Designing a minibinder for a stress-response A/B barrel protein

A leucine sits on a helix of the target, with a histidine on one side and a hydrophobic patch on the other. It marks the site addressed by a 70-residue minibinder on the stress-response A/B barrel domain-containing protein from Microbotryomycetes. Every structure and effect described here comes from a computed model of the interface, not from measurement.

Target sequence: MSTITHFVAFRYKATTSDAEQHLVGSSFLALQDQCEHPQRGGKYLTVTGGRNNSPEGFAKGFEHAWVVTFASEEDRAYYLDHDPAHLKFKELAGQHIEDLFVFDFEQGVF

Starting binder: MDREEIRRILEELIPEAYGSNNPYVDDFADFLIDEFEKKASPDETPEELAQEILDFLKENDDFVRLLLGQ

Predicted structure:
Amino acid sequence: MSTITHFVAFRYKATTSDAEQHLVGSSFLALQDQCEHPQRGGKYLTVTGGRNNSPEGFAKGFEHAWVVTFASEEDRAYYLDHDPAHLKFKELAGQHIEDLFVFDFEQGVF
Amino acid sequence: MDREEIRRILEELIPEAYGSNNPYVDDFADFLIDEFEKKASPDETPEELAQEILDFLKENDDFVRLLLGQ
Repeated sequence: MSTITHFVAFRYKATTSDAEQHLVGSSFLALQDQCEHPQRGGKYLTVTGGRNNSPEGFAKGFEHAWVVTFASEEDRAYYLDHDPAHLKFKELAGQHIEDLFVFDFEQGVF
Repeated sequence: MDREEIRRILEELIPEAYGSNNPYVDDFADFLIDEFEKKASPDETPEELAQEILDFLKENDDFVRLLLGQ
């Protein structure tokens, strides 16, 4: 069974303060504990992420990034379309972001 | 400025945020104290700084509630 990796990066609006950016970043990490699957019960994803600290200068203005891991396409679909914690996060975070980058993959599938 | 006094005041005003065992809340709470301390004037009291942090949390109530799991 192949896991699905969901990569997300945000570039924030110029008007978004450092405190607001931190609130967004921490709230994304908290989805790991707040997102629960209604049929299987319990937690169904992991989140890791943080502020860009790459010295190479290739982040293209994106300031935070996260990796979300799902066990299945069904879990990803529930997260994207139905999970109430994720949907509320999207609504609130959307007020602060200028641009986003999303890229999903399965390990080793090219 | 006395960081522990600021935290004590905030714990009394908003115990859900500053008295929580939620690790995401603890990290955010510590960040807020540091960030607002950097911007504080030399004459600002701990009570004044705590009020500014409270104002920020009120302005972002929906998001803070999400972080708290409420």

That leucine is the target's Leu23. All mutations are in the binder, and each mutant is built on and compared with the working design, the best one so far.

1. Problem: Binder Phe28, on helix 2, rests against target His22 and Leu23. Does F28L leave binding intact? Solution: Yes, and it is predicted to improve it. Leu28 keeps the contact with Leu23 and gives up His22, while several contacts along binder helix 3 shift. A smaller hydrophobic side chain may let the helices settle better. F28L enters the working design.

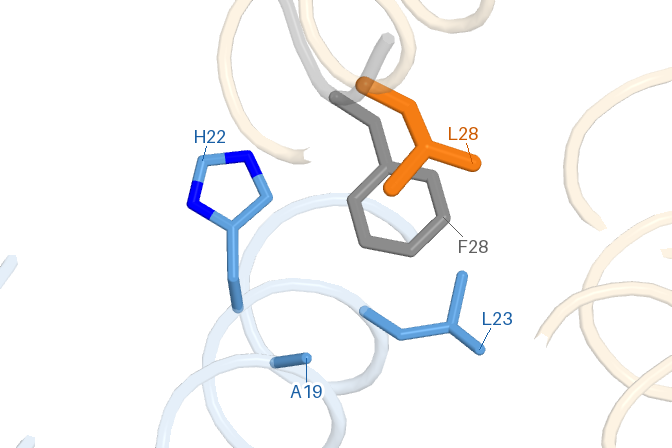
F28L, with the old side chain in gray, the new one in orange, and target Ala19, His22 and Leu23 in blue. The close-ups each come from a single predicted structure, whose polar contacts are dashed; a bond that most other predictions lack is treated as absent in the text.

2. Problem: Binder Phe31 covers target Asp18, Ala19 and His22. Is F31S harmful or helpful to the complex? Solution: Harmful, in the model. Ser31 forms a hydrogen bond to His22 but no longer reaches Asp18 or Ala19. New polar contacts, here and elsewhere, apparently cannot replace the ring's broad cover, so Phe31 stays.

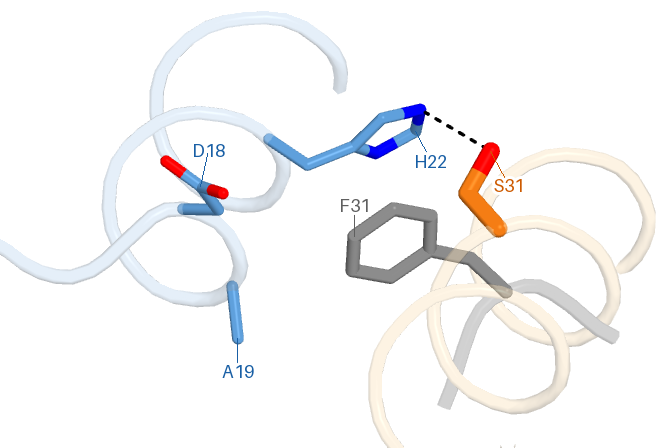
F31S beside target Asp18, Ala19 and His22.

3. Problem: On helix 3, binder Phe63 lies among target Leu23, Val24, Ser27, Phe89, Leu92 and Ala93. Binder Leu67 meets target Ser26 and Ser27, and its backbone hydrogen-bonds to Gln34. What happens when the binder carries F63M+L67A? Solution: Predicted binding deteriorates. Met63 gains a backbone hydrogen bond to Ser27 but misses Phe89, and Ala67 lacks the bond to Gln34. Either loss could be responsible.

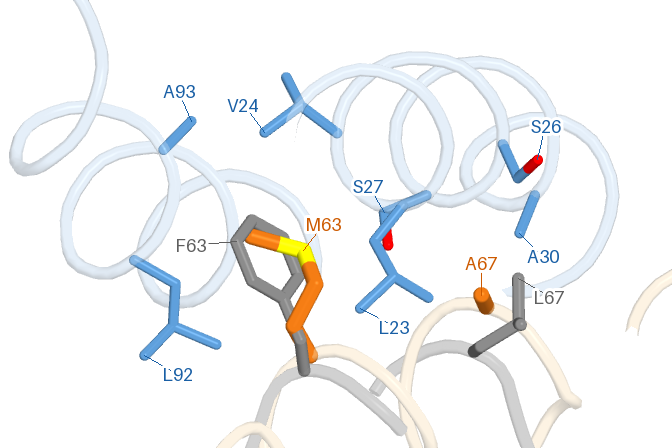
F63M+L67A near target Leu23, Val24, Ser26, Ser27, Leu92 and Ala93.

4. Problem: Binder Phe56 lies against target Ala19, Glu20 and Leu23. Does F56W leave binding intact? Solution: No, it is expected to impair binding. Trp56 reaches the same residues, but binder Leu28 loses touch with target Leu23. The larger ring may crowd its surroundings while offering nothing new.

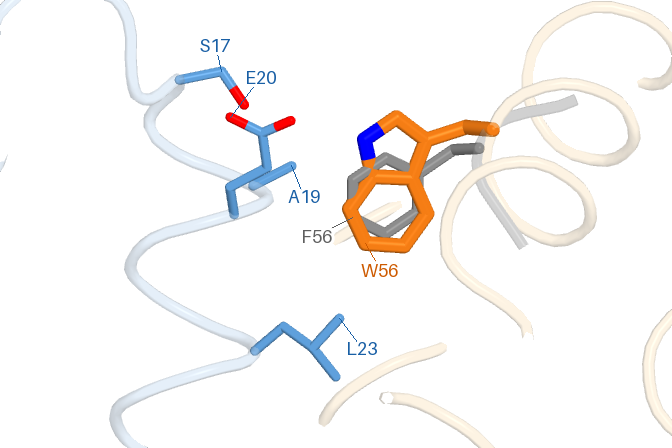
F56W beside target Ser17, Ala19, Glu20 and Leu23.

5. Problem: Binder Asp27 hydrogen-bonds to target His22. Is D27Y harmful or helpful to the complex? Solution: Harmful, by prediction. Tyr27 only grazes His22, and binder Phe31 slips off target Ala19. A carboxylate can accept a hydrogen bond from histidine, and a bulky ring seems poorly placed to do that job.

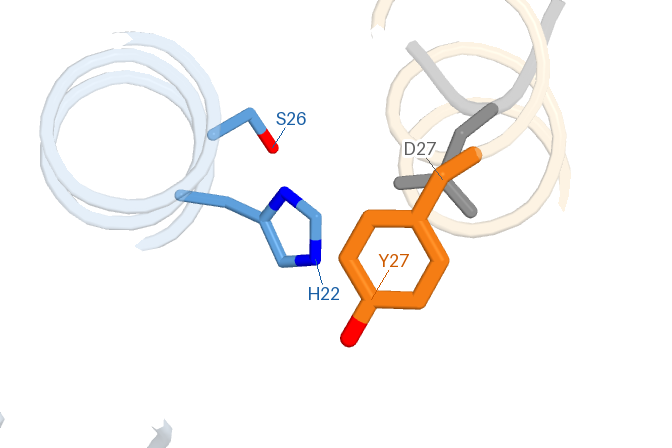
D27Y beside target His22 and Ser26.

6. Problem: Binder Tyr18, on helix 1, has no lasting contact with the target, while binder Glu35 lies near the like charge of target Asp18. What happens to binding with Y18F+E35D? Solution: It improves in the model. Phe18 also stays clear of the target, and Asp35 remains near Asp18, so the contacts do not explain the gain. Both mutations join the working design.

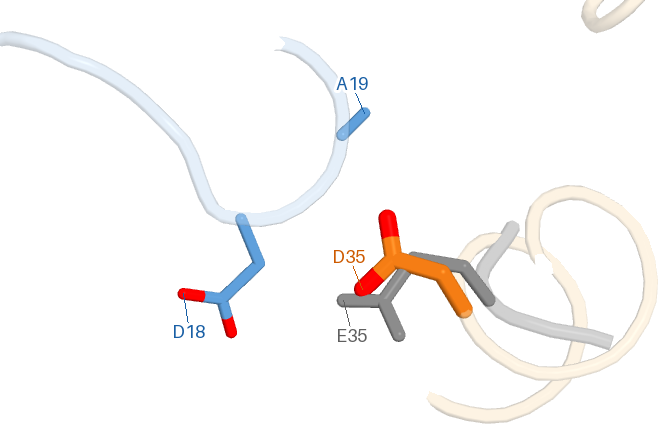
E35D beside target Asp18 and Ala19.

7. Problem: Binder Asp35 sits near target Asp18, and binder Asp62 touches target Leu92 and forms a salt bridge with Lys88. Does D35I+D62F leave binding intact? Solution: No, predicted binding falls sharply. Ile35 meets target Asp18 and Ala19, but binder Phe31 loses its contact with Asp18, and Phe62 keeps only Leu92. The broken salt bridge or the swap of two charges for greasy groups may contribute, but neither mutation is tested alone.

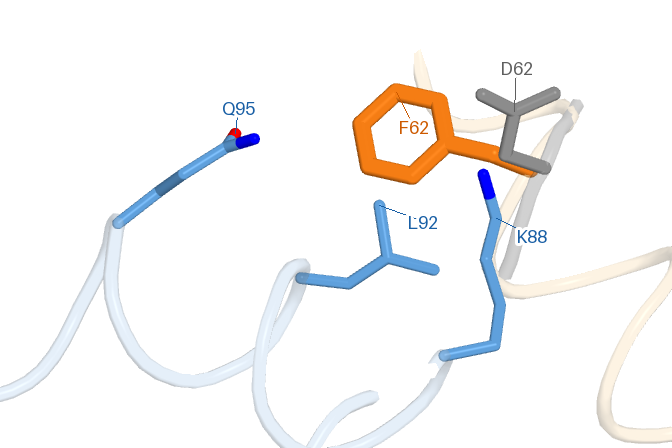
D62F beside target Lys88, Leu92 and Gln95.

8. Problem: Binder Leu28 and Phe56 both touch target Leu23, and Phe56 also covers Ala19 and Glu20. Is L28E+F56N harmful or helpful? Solution: Very harmful to the modelled complex. Glu28 stays on Leu23 and hydrogen-bonds to target His22, but Asn56 makes no stable contact, and binder Leu32 parts from target Ala19. Polar side chains probably suit this largely nonpolar patch poorly.

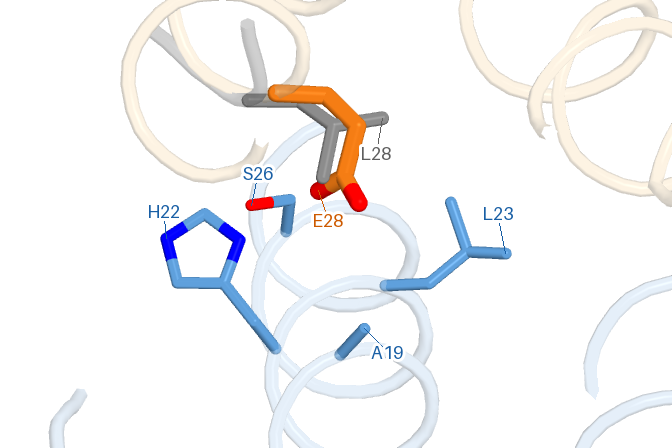
L28E among target Ala19, His22, Leu23 and Ser26.

9. Problem: Binder Asp27 now only brushes target His22, while binder Phe63 spans the patch from target Leu23 to Phe89 and Ala93. What happens with D27W+F63V? Solution: Computed binding deteriorates severely. Trp27 skims target His22 and Leu29, Val63 reaches only Leu23 and Leu92, and the salt bridge to target Lys88 disappears. Valine is plausibly too short for the patch, though tryptophan may share the blame.

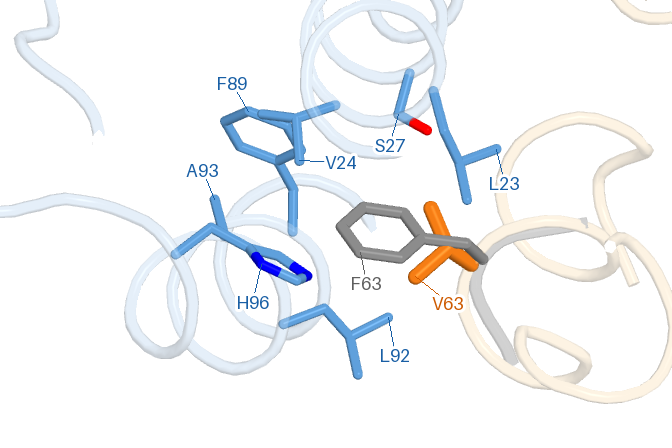
F63V facing target Leu23, Val24, Ser27, Phe89, Leu92 and Ala93.

10. Problem: Binder Phe63 fills that same patch, and binder Leu66 leans on target Ala85 and Phe89. Does F63M+L66A leave binding intact? Solution: Yes, predicted binding is essentially untouched. Neither new residue reaches Phe89, and the salt bridge to target Lys88 is lost. However, Met63 holds most of the patch, the Ala66 backbone hydrogen-bonds to target Gln34, and binder Val64 meets target Leu23. Gains and losses may cancel, and the working design stands.

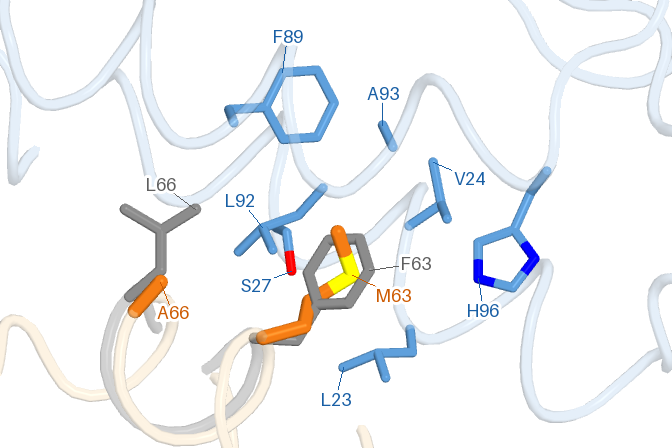
F63M+L66A near target Leu23, Val24, Phe89, Leu92 and Ala93.

11. Problem: Binder Asn60 touches target Leu23. Is N60H harmful or helpful to the complex? Solution: Neither; it is roughly neutral in the model. His60 keeps Leu23 and adds target Glu20, which suggests that an extra contact need not bring extra stability. The mutation is not carried forward.

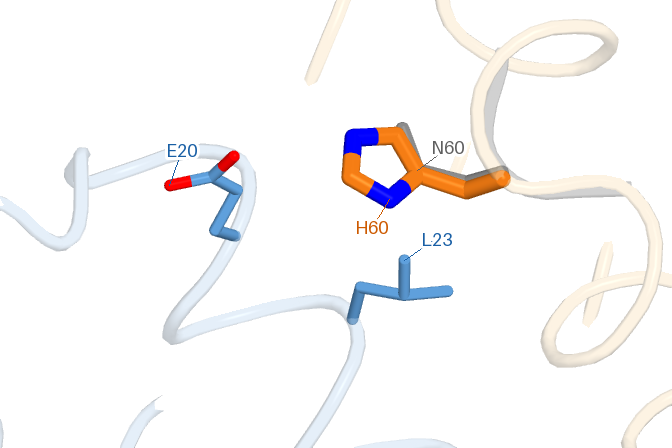
N60H beside target Glu20 and Leu23.

12. Problem: Binder Phe56 covers target Ala19, Glu20 and Leu23, with binder Asn60 also on Leu23. What happens when the binder carries F56K+N60D? Solution: Binding is predicted to deteriorate greatly. Despite its opposite charge, Lys56 hardly reaches Glu20. Asp60 stays on Leu23, while binder Leu32 leaves target Ala19. Lost hydrophobic cover is a likely cause, and an acid next to Leu23 may add to it.

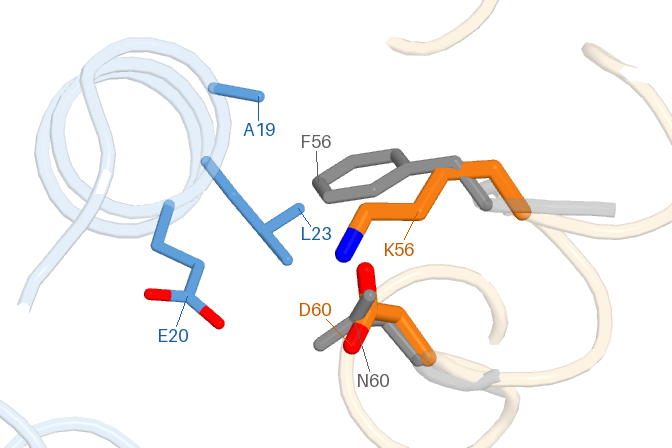
F56K+N60D beside target Ala19, Glu20 and Leu23.

13. Problem: Binder Phe31 lies over target Asp18, Ala19 and His22, and binder Asn60 adjoins target Leu23. Does F31R+N60F leave binding intact? Solution: No, it is expected to impair binding severely. The model cannot place this mutant reliably, so there are no new contacts to interpret. Losing the ring at 31 would fit the F31S result, but N60F may matter too.

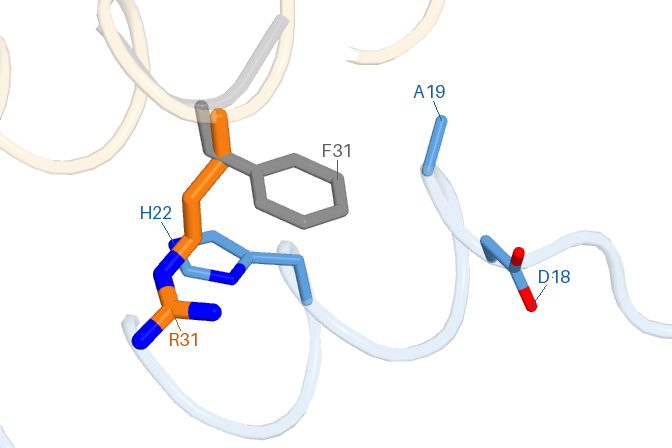
F31R, laid onto the working design's pose, beside target Asp18, Ala19 and His22.

14. Problem: Binder Tyr24 rests on target Leu29, Ala30 and Asp33 and hydrogen-bonds to Asp33. Is Y24T harmful or helpful? Solution: Very harmful, by prediction. Thr24 has no persistent contact with the target, and binder Leu67 loses target Ser27. Threonine also carries a hydroxyl, but it apparently lacks the reach and flat surface that tyrosine brings to this end of the site.

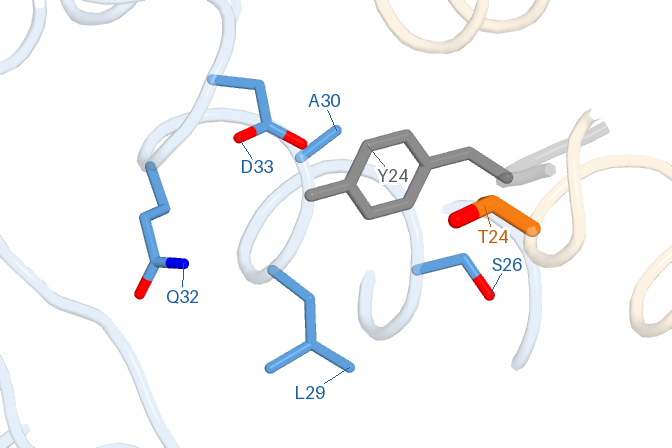
Y24T near target Leu29, Ala30 and Asp33.

15. Problem: Binder Asn60 touches target Leu23, and binder Phe63 spans the adjoining hydrophobic patch. What happens to binding with N60H+F63D? Solution: It deteriorates in the model. His60 again adds target Glu20, while Asp63 retains only target Leu23 and Leu92. Since N60H alone is neutral, F63D probably bears the cost, by putting a short, charged group among nonpolar neighbors.

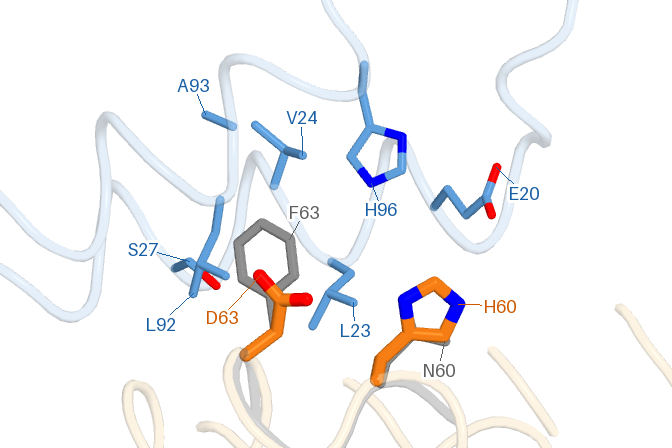
N60H+F63D near target Glu20, Leu23, Val24, Leu92 and Ala93.

16. Problem: Binder Asp27 makes only glancing contact with target His22, and binder Phe63 reaches from target Leu23 across to Phe89. Does D27E+F63M leave binding intact? Solution: Yes, and predicted binding improves. Glu27 hydrogen-bonds to target His22 and Ser26. Met63 keeps the patch except for Phe89, although the salt bridge to target Lys88 goes. Glutamate's longer reach is a plausible explanation, but neither mutation is isolated. Both enter the working design.

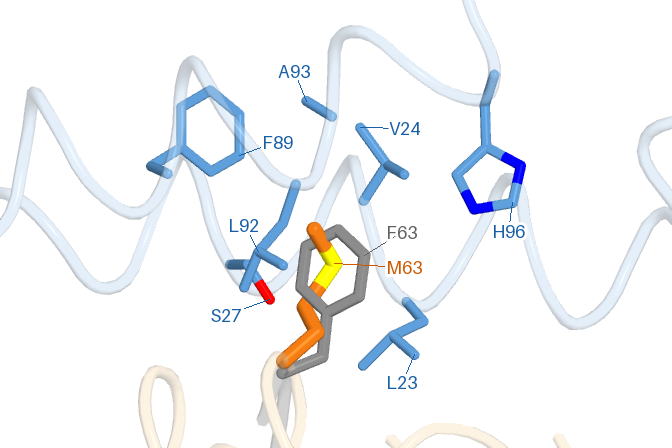
F63M facing target Leu23, Val24, Ser27, Phe89, Leu92 and Ala93.

17. Problem: Binder Glu27 hydrogen-bonds to target His22 and Ser26, and binder Phe56 covers target Ala19, Glu20 and Leu23. Is E27R+F56Y harmful or helpful? Solution: Very harmful to the computed complex. Arg27 loses those bonds and scarcely meets His22. Tyr56 keeps Ala19 and bonds to the Glu20 backbone but leaves Leu23. Either the reversed charge or the displaced ring could be costly, and neither is kept.

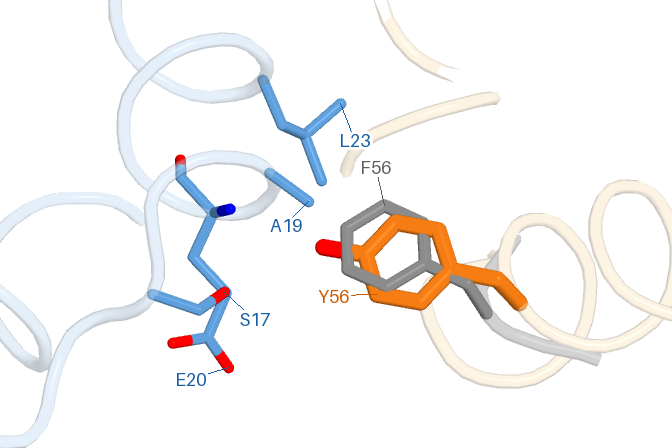
F56Y beside target Ser17, Ala19, Glu20 and Leu23.

The best design overall is mutant 16, which carries Y18F+D27E+F28L+E35D+F63M. It is predicted to bind far better than the starting binder, and its interface is modelled with confidence.

Final binder: MDREEIRRILEELIPEAFGSNNPYVDELADFLIDDFEKKASPDETPEELAQEILDFLKENDDMVRLLLGQ

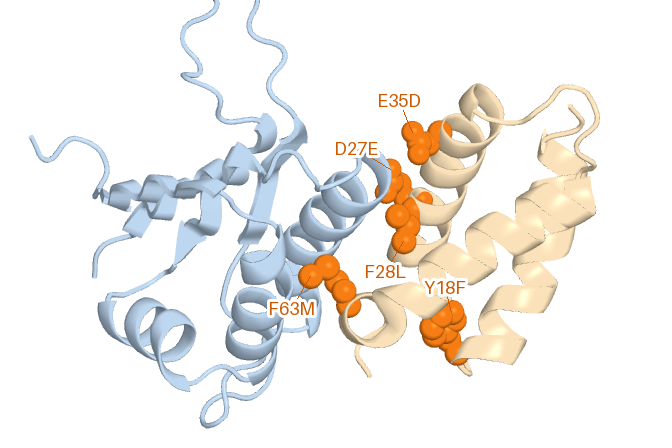
The whole final complex, with the target in pale blue, the binder in pale orange, and side chains that differ from the start as orange spheres.

So what does this target want from a binder? The predictions favor well-fitted hydrophobic side chains around target Leu23: leucine at binder position 28, phenylalanine at 56, and methionine or phenylalanine at 63, reaching across to target Leu92 and Ala93. Along binder helix 2, they favor Tyr24 against target Asp33, Phe31 over target Asp18 and His22, and an acid at 27, with glutamate able to reach both target His22 and Ser26. Binder Leu67 seems worth keeping, though it is changed only as part of a pair. Position 60 accepts histidine, position 66 accepts alanine alongside Met63, and the salt bridge to target Lys88 appears dispensable.

The predictions disfavor small polar replacements for the binder's rings at 24 and 31, tyrosine at 27, tryptophan at 56 and aspartate at 63. With less certainty, because the evidence comes from paired mutations, they also argue against tryptophan or arginine at 27, glutamate at 28, more polar side chains at 56 and valine at 63. In these models, a new hydrogen bond seldom pays for lost hydrophobic cover.